# Fitting a nanobody to a MarR-type protein

A phenylalanine sits in a loop on our target, offering an aromatic ring between a helical surface and a patch of polar side chains. The target is an HTH marR-type domain-containing protein from Actinomycetes, and our binder is a nanobody.

Here is the target: MAVPTVRDVDPLALERQVCFALVTTNRAVLAVYRPLLEPLGLTHPQYLVMLALWDHRKAADADQFPLSVKQIATALQIDSATLSPMLKRLEAQGLITRAKNPADERTTDVMLTQRGIALRERALEIPPAVVERLGVELAELENLHRVLNRINAAAVTAGALQS

Here is the starting nanobody: QVQLQESGGGLVQPGGSLRLSCTASESFSNINTMGWYRQISGKERELVARIRIEDSRTDYSDSVKGRFTITRDNTKNTVYLQMNSLKRGDTAVYYCNARVIEILKFTNIWGQGTQVTVSS

A model of the two together, with the target as the first chain:
């Protein structure tokens, strides 16, 4: 907790803006991911969809209820309209299937194929390769992750990202 | 963030019935599934019944099919487990579970546990 130093710091200076740092860091980090994801046939947004599906599958009872499109969108903090073309591409690649729930046609279930399940093995190489390329200590990345999660949660609590 | 309040356990004779309830502190919009697991003394926790909130699809372990029914009440953020034809082997601590969709992950939330004892 720090006392503001009003007279020494311009509050609008671009180099001090957290929002600018978030935007530029995101662009730079995604550029590190791109060559690692290309051999898997994935863009970074598609990789996030696969991560959500793989996480769901690893849960003790996750394979009994598939995730719906709405649930994936919620987990990734995007709307369904943004998610739909990602799912179409992943389905075309044979990594997922989509099926409407016959009991509720507004619900579309998303399931991993055997190829989608198997792709996880190759994806295990990506996180350590990214860490190696960044050259930042793992503890520092873990701390950044905690801070980012706290800020994201605070923004949602303040009413951001209502869908 | 989501907290679960359980109630409804107790002592019952074989062949009897009990109804468990579990109320979530937040609306169902953030919850993927709710249900119950049980822990029989000396054994690992096992699935009893669960319901997917979005469309009310249910799943039951083989040992309780036809005897237990899980239902929900969206207006109260509550799910119920109706346990009929109870057997001595149903004696266990029953834990409410919710799988919550959180930012960037899925999280399991557990209730405090409710004792159900079936004995004559």

Numbering runs sequentially along each chain, with no antibody scheme. The structures and binding effects we discuss may be plausible, but all are computed, not measured.

That phenylalanine is the target's Phe65. At the start, the binder's CDR1 and CDR2 gather around it, while CDR3 lies along the helices. Each round makes its changes to the working design, the best one so far.

## Round 1: Leu104Ile

We begin with Leu104Ile in CDR3, where the binder's leucine makes a backbone-to-backbone hydrogen bond with the target's Ala75. Computed binding goes down sharply, and we keep leucine. The variant finds no reliable placement on the target. Isoleucine branches right beside the backbone, which may disturb the shape that this bond needs.

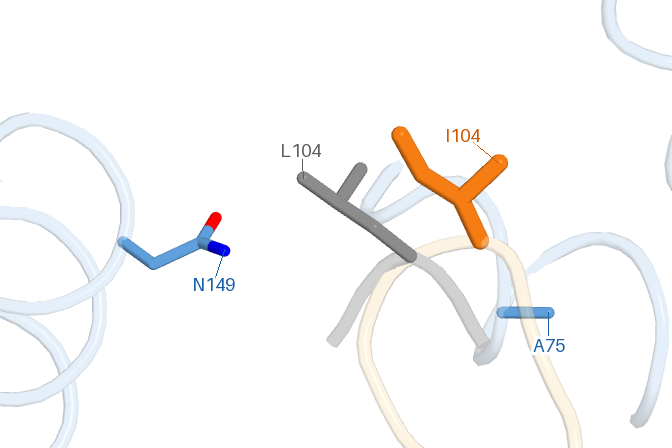
Leu104Ile near the target's Ala75 and Asn149, with the old side chain gray, the new one orange and target residues blue. Here and below, any dashes link polar atoms that lie close in one sampled model; the discussion ignores those that don't recur across predictions.

## Round 2: Ile103Leu

Next door, Ile103Leu changes a binder residue that rests against the target's Gln77. Computed binding goes up, and this becomes the working design. Leucine touches the same glutamine, so the contacts alone don't explain the gain.

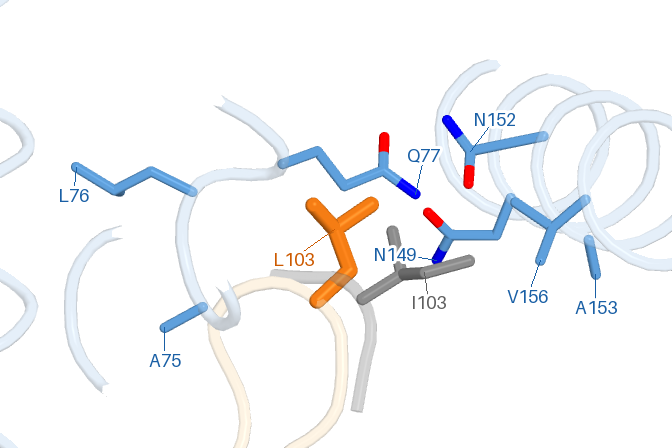
Ile103Leu with the target's Ala75, Leu76, Gln77 and Asn152.

## Round 3: Arg57His

Over in CDR2, we try Arg57His. The binder's arginine leans on the target's Phe65 and forms a salt bridge with its Asp109. Computed binding goes down steeply, so arginine stays. No convincing complex emerges, leaving the cause open; perhaps a rigid ring fits this spot poorly.

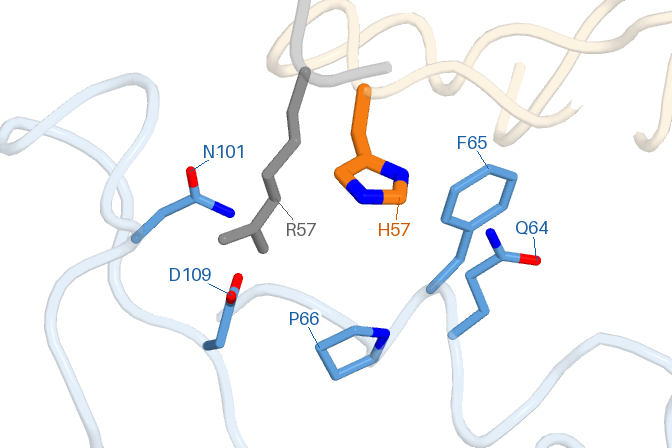
Arg57His beside the target's Phe65, Asn101 and Asp109.

## Round 4: Arg99Trp

Arg99Trp replaces a CDR3 arginine that hydrogen-bonds to the target's His56. Computed binding holds about level, and we leave the change behind. Tryptophan spreads over the target's His56, Ala59, Ala60 and Gln64 but makes no hydrogen bond there. The added packing may simply offset that loss.

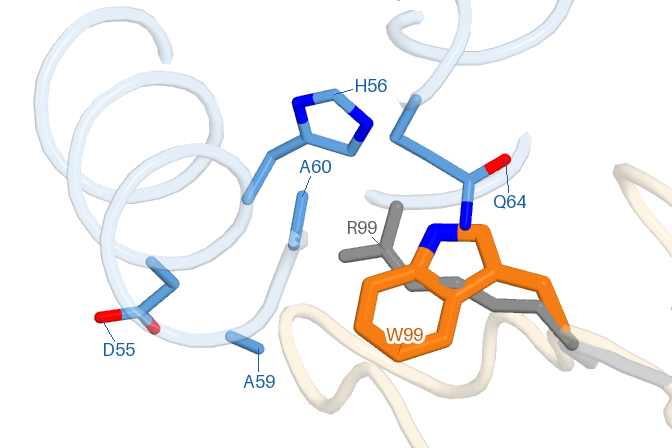
Arg99Trp among the target's His56, Ala59, Ala60 and Gln64.

## Round 5: Arg52Lys and Glu54Gly

Now consider Arg52Lys with Glu54Gly, both in CDR2. The arginine touches the target's Phe65, hydrogen-bonds to its Pro66 backbone and pairs with its Asp109. The glutamate hydrogen-bonds to the target's Ser68 and touches Lys70.

Down goes computed binding, a long way, and we keep neither change. The variant has no dependable binding position. Lysine offers fewer hydrogen bonds and glycine has no side chain, so either could undo this polar network.

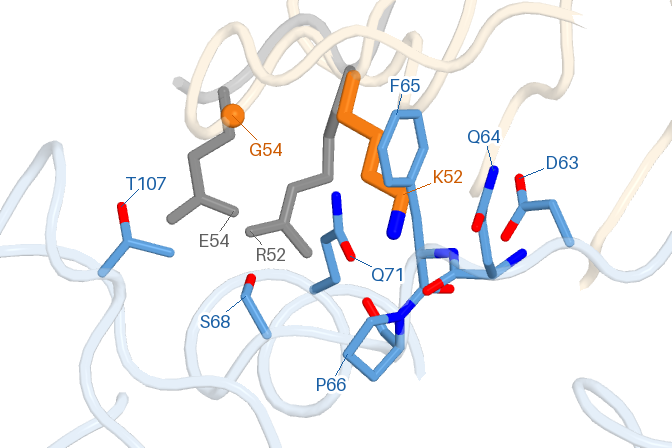
Arg52Lys and Glu54Gly, laid onto the earlier design's pose, near the target's Phe65, Pro66 and Ser68.

## Round 6: Arg99Tyr

With Arg99Tyr, we return to the binder arginine that bonds to the target's His56. Computed binding goes up, and tyrosine joins the working design. It keeps a hydrogen bond to His56 while also packing against that residue and Gln64. Tryptophan supplied only packing, so doing both jobs is the likely advantage. Nearby, the binder's Leu103 and Phe106 now reach the target's Leu76 and Ala52, respectively.

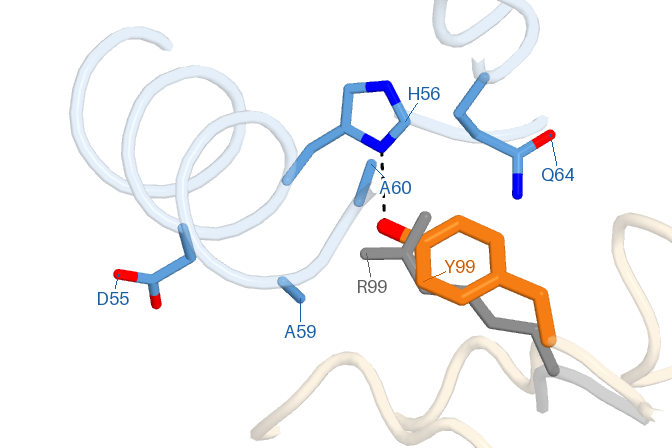
Arg99Tyr with the target's His56, Ala59 and Gln64.

## Round 7: Arg57Thr and Asn108Leu

This round pairs Arg57Thr with Asn108Leu. The CDR2 arginine contacts the target's Phe65 and Asp109, while the CDR3 asparagine hydrogen-bonds to the backbone of its Ala59.

Computed binding goes down heavily, and the pair is dropped. Threonine still touches Phe65 but makes no salt bridge, and leucine finds no lasting partner. The binder's Asp59 also leaves Phe65. We cannot tell which change carries the cost.

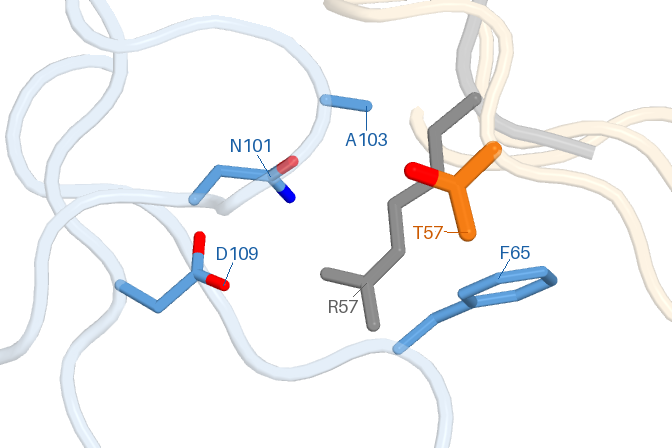
Arg57Thr near the target's Phe65, Asn101 and Asp109.

## Round 8: Asn32Tyr and Arg52His

Asn32Tyr alters a CDR1 residue that hydrogen-bonds to the target's Gln71. Alongside it, Arg52His replaces the binder's link to the target's Phe65, Pro66 and Asp109.

By a wide margin, computed binding goes down, so we keep the originals. Tyrosine touches the target's Phe65, Leu67 and Gln71 and bonds to its Pro66 backbone, but histidine retains only Phe65. The binder's Glu54 also loses the target's Ser68. Disruption of CDR2's polar contacts may outweigh the new packing, though neither change is tested alone.

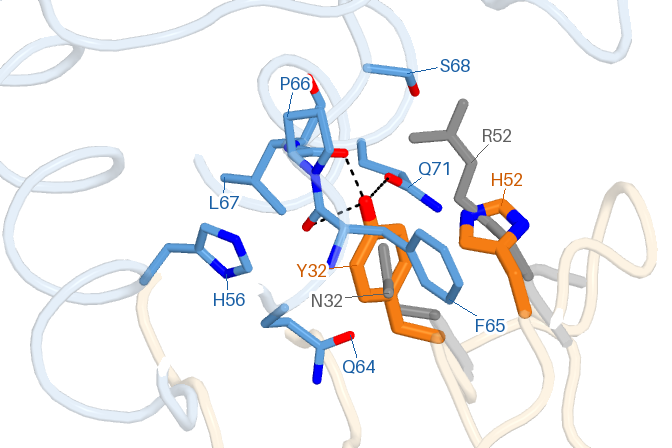
Asn32Tyr and Arg52His around the target's Phe65, Pro66, Leu67 and Gln71.

## Round 9: Glu54Tyr and Arg57Gln

Within CDR2, we combine Glu54Tyr and Arg57Gln. The glutamate meets the target's Ser68 and Lys70, and the arginine meets its Phe65 and Asp109.

Computed binding goes down a great deal, and the working design stands. Tyrosine lies against the target's Ser68, Gln71 and Thr107 and hydrogen-bonds to Asp109, while glutamine keeps just Phe65. Two charged residues and the bond to Ser68 are gone, and the new contacts apparently cannot compensate.

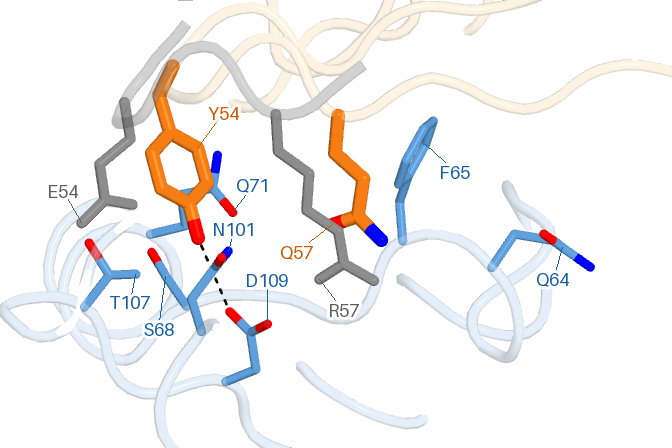
Glu54Tyr and Arg57Gln with the target's Phe65, Ser68, Thr107 and Asp109.

## Round 10: Asn30Ile

Asn30Ile changes a CDR1 residue with no persistent target contact. Computed binding is essentially unchanged, and asparagine remains. Isoleucine doesn't engage the target either, so this position probably lies outside the interface.

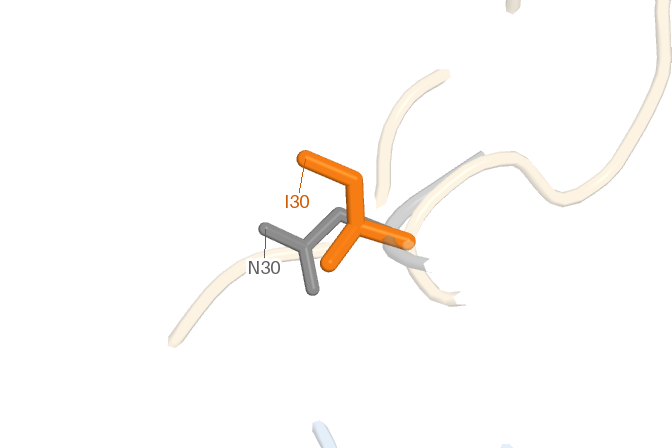
Asn30Ile, with no target residue close enough to draw.

## Round 11: Asn32Ala and Thr33Tyr

Staying in CDR1, we try Asn32Ala with Thr33Tyr. The asparagine bonds to the target's Gln71, and the threonine touches its Phe65.

Computed binding goes up, and we carry both forward. Alanine rests on Gln71, while tyrosine packs against Phe65 and hydrogen-bonds to the target's Pro66 backbone. The binder's Tyr99 now reaches Phe65 too, as its Arg52 gives up that contact and its framework Tyr37 loses a bond to the target's Asp61. Aromatic packing around Phe65 is a plausible explanation, but the credit belongs to the pair.

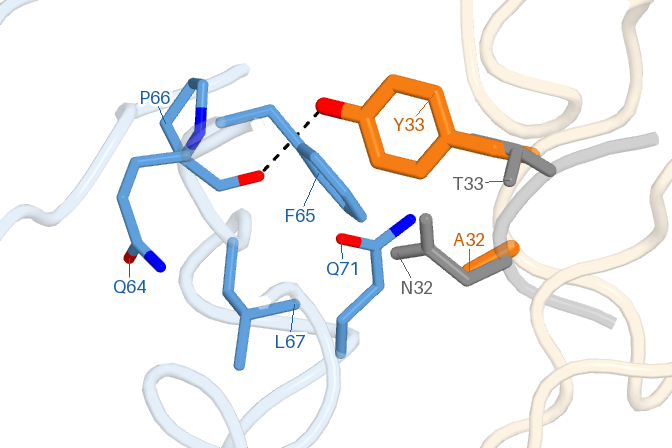
Thr33Tyr and Asn32Ala beside the target's Phe65, Pro66 and Gln71.

## Round 12: Asp55Trp and Leu104Asn

Next come Asp55Trp in CDR2 and Leu104Asn in CDR3. The aspartate hydrogen-bonds to the target's Asn101 and touches Thr107; the leucine makes the backbone bond to its Ala75.

Here computed binding goes down, and we adopt neither. Asparagine preserves the backbone bond. Tryptophan trades Asn101 for bonds to the target's Asp104 and Thr107, while the binder's Glu54 and Leu103 lose the target's Lys70 and Leu76, respectively. Either change might be unsettling its neighbors.

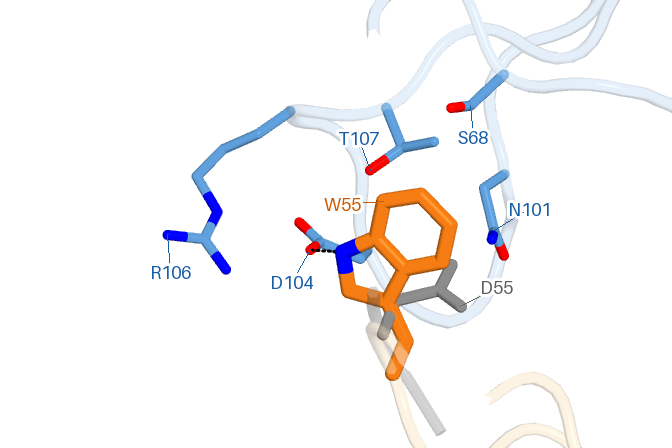
Asp55Trp among the target's Ser68, Asn101, Asp104 and Thr107.

## Round 13: Tyr99Arg and Leu103Ile

Tyr99Arg and Leu103Ile restore two starting residues in CDR3. The tyrosine currently engages the target's His56, Ala59 and Phe65, and the leucine its Leu76 and Gln77.

Computed binding goes down markedly, so tyrosine and leucine stay. Arginine only bonds to the His56 backbone, isoleucine touches only Gln77, and the binder's Asn108 loses its bond to Ala59. This suggests that the earlier gains, taken together, still matter with the new CDR1.

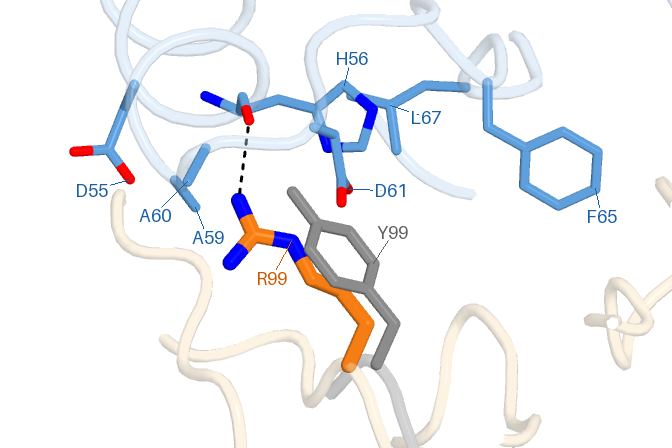
Tyr99Arg near the target's His56, Ala59 and Phe65.

## Round 14: Asp55Glu

Asp55Glu adds one carbon to the binder side chain that meets the target's Asn101 and Thr107. Computed binding goes down, and we retain aspartate. Glutamate keeps the Asn101 bond but leaves Thr107 for the target's Asp104. The extra length may bring two negative charges uncomfortably close.

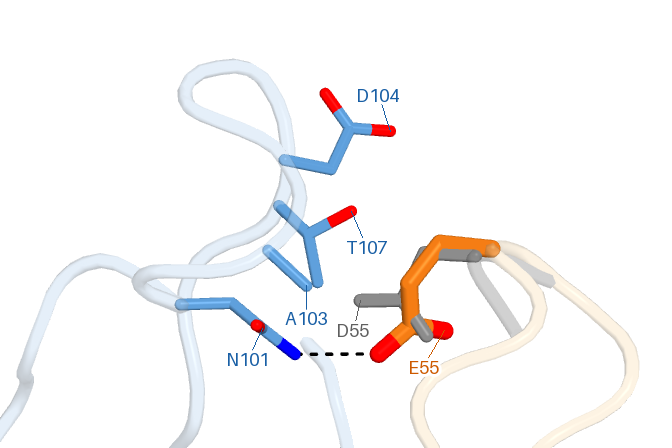
Asp55Glu with the target's Asn101, Asp104 and Thr107.

## Round 15: Leu103Val

Leu103Val shortens the binder residue lying against the target's Leu76 and Gln77. Computed binding barely moves, and we stay with leucine. Valine touches only Gln77, so the Leu76 contact seems dispensable. Why valine does as well as leucine, when isoleucine earlier did not, the contacts don't say.

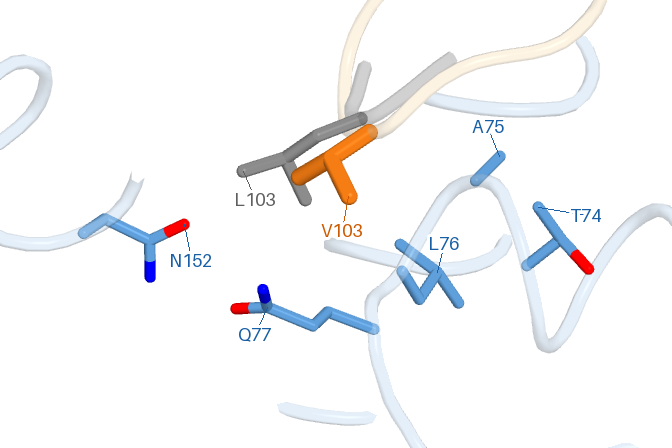
Leu103Val beside the target's Leu76 and Gln77.

## Round 16: Asn108Ser

Asn108Ser replaces the CDR3 residue that bonds to the target's Ala59 backbone. We see no real shift in computed binding, and asparagine stays. Serine only grazes Ala59, suggesting that this hydrogen bond contributes little.

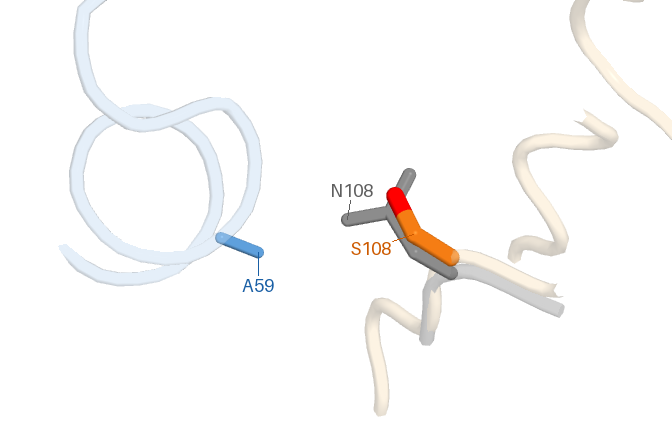
Asn108Ser next to the target's Ala59.

## Round 17: Glu54Tyr

Now we try Glu54Tyr alone, replacing the binder's partner for the target's Ser68 and Lys70. Computed binding goes down sharply, and glutamate is retained. Tyrosine packs against the target's Ser68, Gln71 and Thr107 without a hydrogen bond. This spot probably prefers a carboxylate that accepts a bond from serine near a positive lysine. This change could also account for much of the loss in round 9.

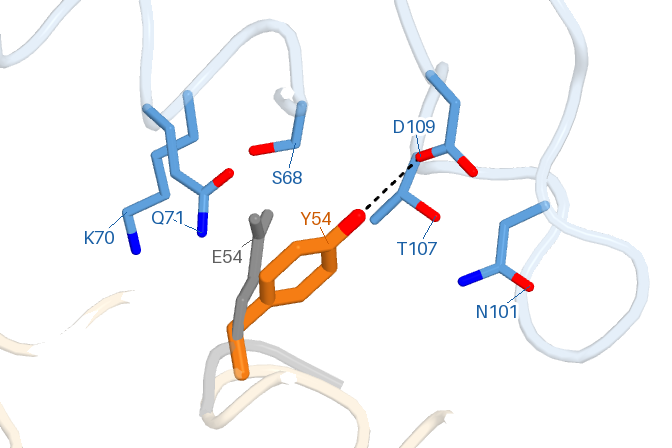
Glu54Tyr among the target's Ser68, Lys70, Gln71 and Thr107.

## Round 18: Arg57Ser

Arg57Ser replaces a binder arginine whose contact is now just the salt bridge to the target's Asp109. Computed binding stays about the same, and we keep arginine. Serine merely brushes the target's Asn101 and Ala103, and the binder's Asp55 loses its bond to Asn101. The salt bridge appears optional in this design, so its loss alone may not explain the earlier results here.

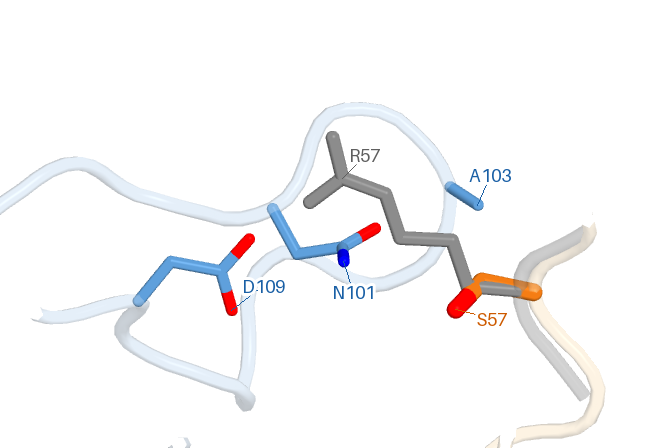
Arg57Ser near the target's Asn101, Ala103 and Asp109.

## What this target wants

The best design is the one from round 11, carrying Asn32Ala, Thr33Tyr, Arg99Tyr and Ile103Leu. Its predicted binding is far better than the starting nanobody's, and its interface is modelled with confidence.

Here is its sequence: QVQLQESGGGLVQPGGSLRLSCTASESFSNIAYMGWYRQISGKERELVARIRIEDSRTDYSDSVKGRFTITRDNTKNTVYLQMNSLKRGDTAVYYCNAYVIELLKFTNIWGQGTQVTVSS

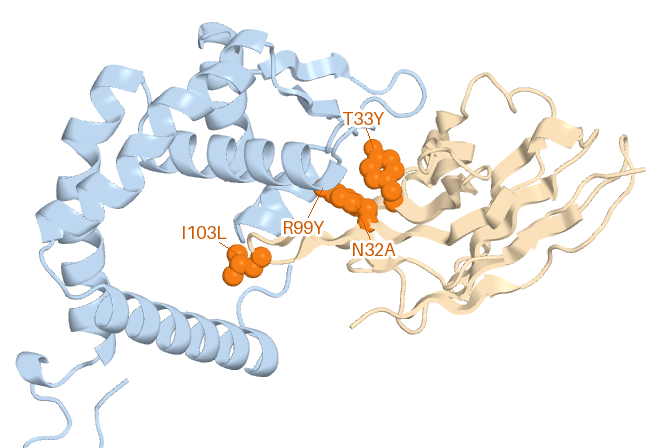
The final complex, with the target pale blue, the binder pale orange and side chains that differ from the start as orange spheres.

The predictions favor aromatic side chains that also hydrogen-bond around the target's Phe65. The binder's Tyr99 bonds to the target's His56, and its Tyr33, tested only alongside Ala32, bonds to the target's Pro66 backbone.

Along the helices, they favor hydrophobic binder residues: leucine or valine at 103, and Leu104 with its backbone bond to the target's Ala75. The binder's Ile101 and Phe106 also pack here, though neither was varied.

In CDR2, they favor charged side chains: Glu54 for the target's Ser68 and Lys70, the short Asp55 for its Asn101, and probably Arg52, changed only in pairs, for its Asp109. Binder positions 57 and 108 each tolerate serine, and position 30 seems to matter little.

The predictions argue against isoleucine at binder positions 103 and 104, histidine at 57, tyrosine at 54 and a longer side chain at 55. On the polar side of this site, extra bulk appears to be a poor substitute for a well-placed charge.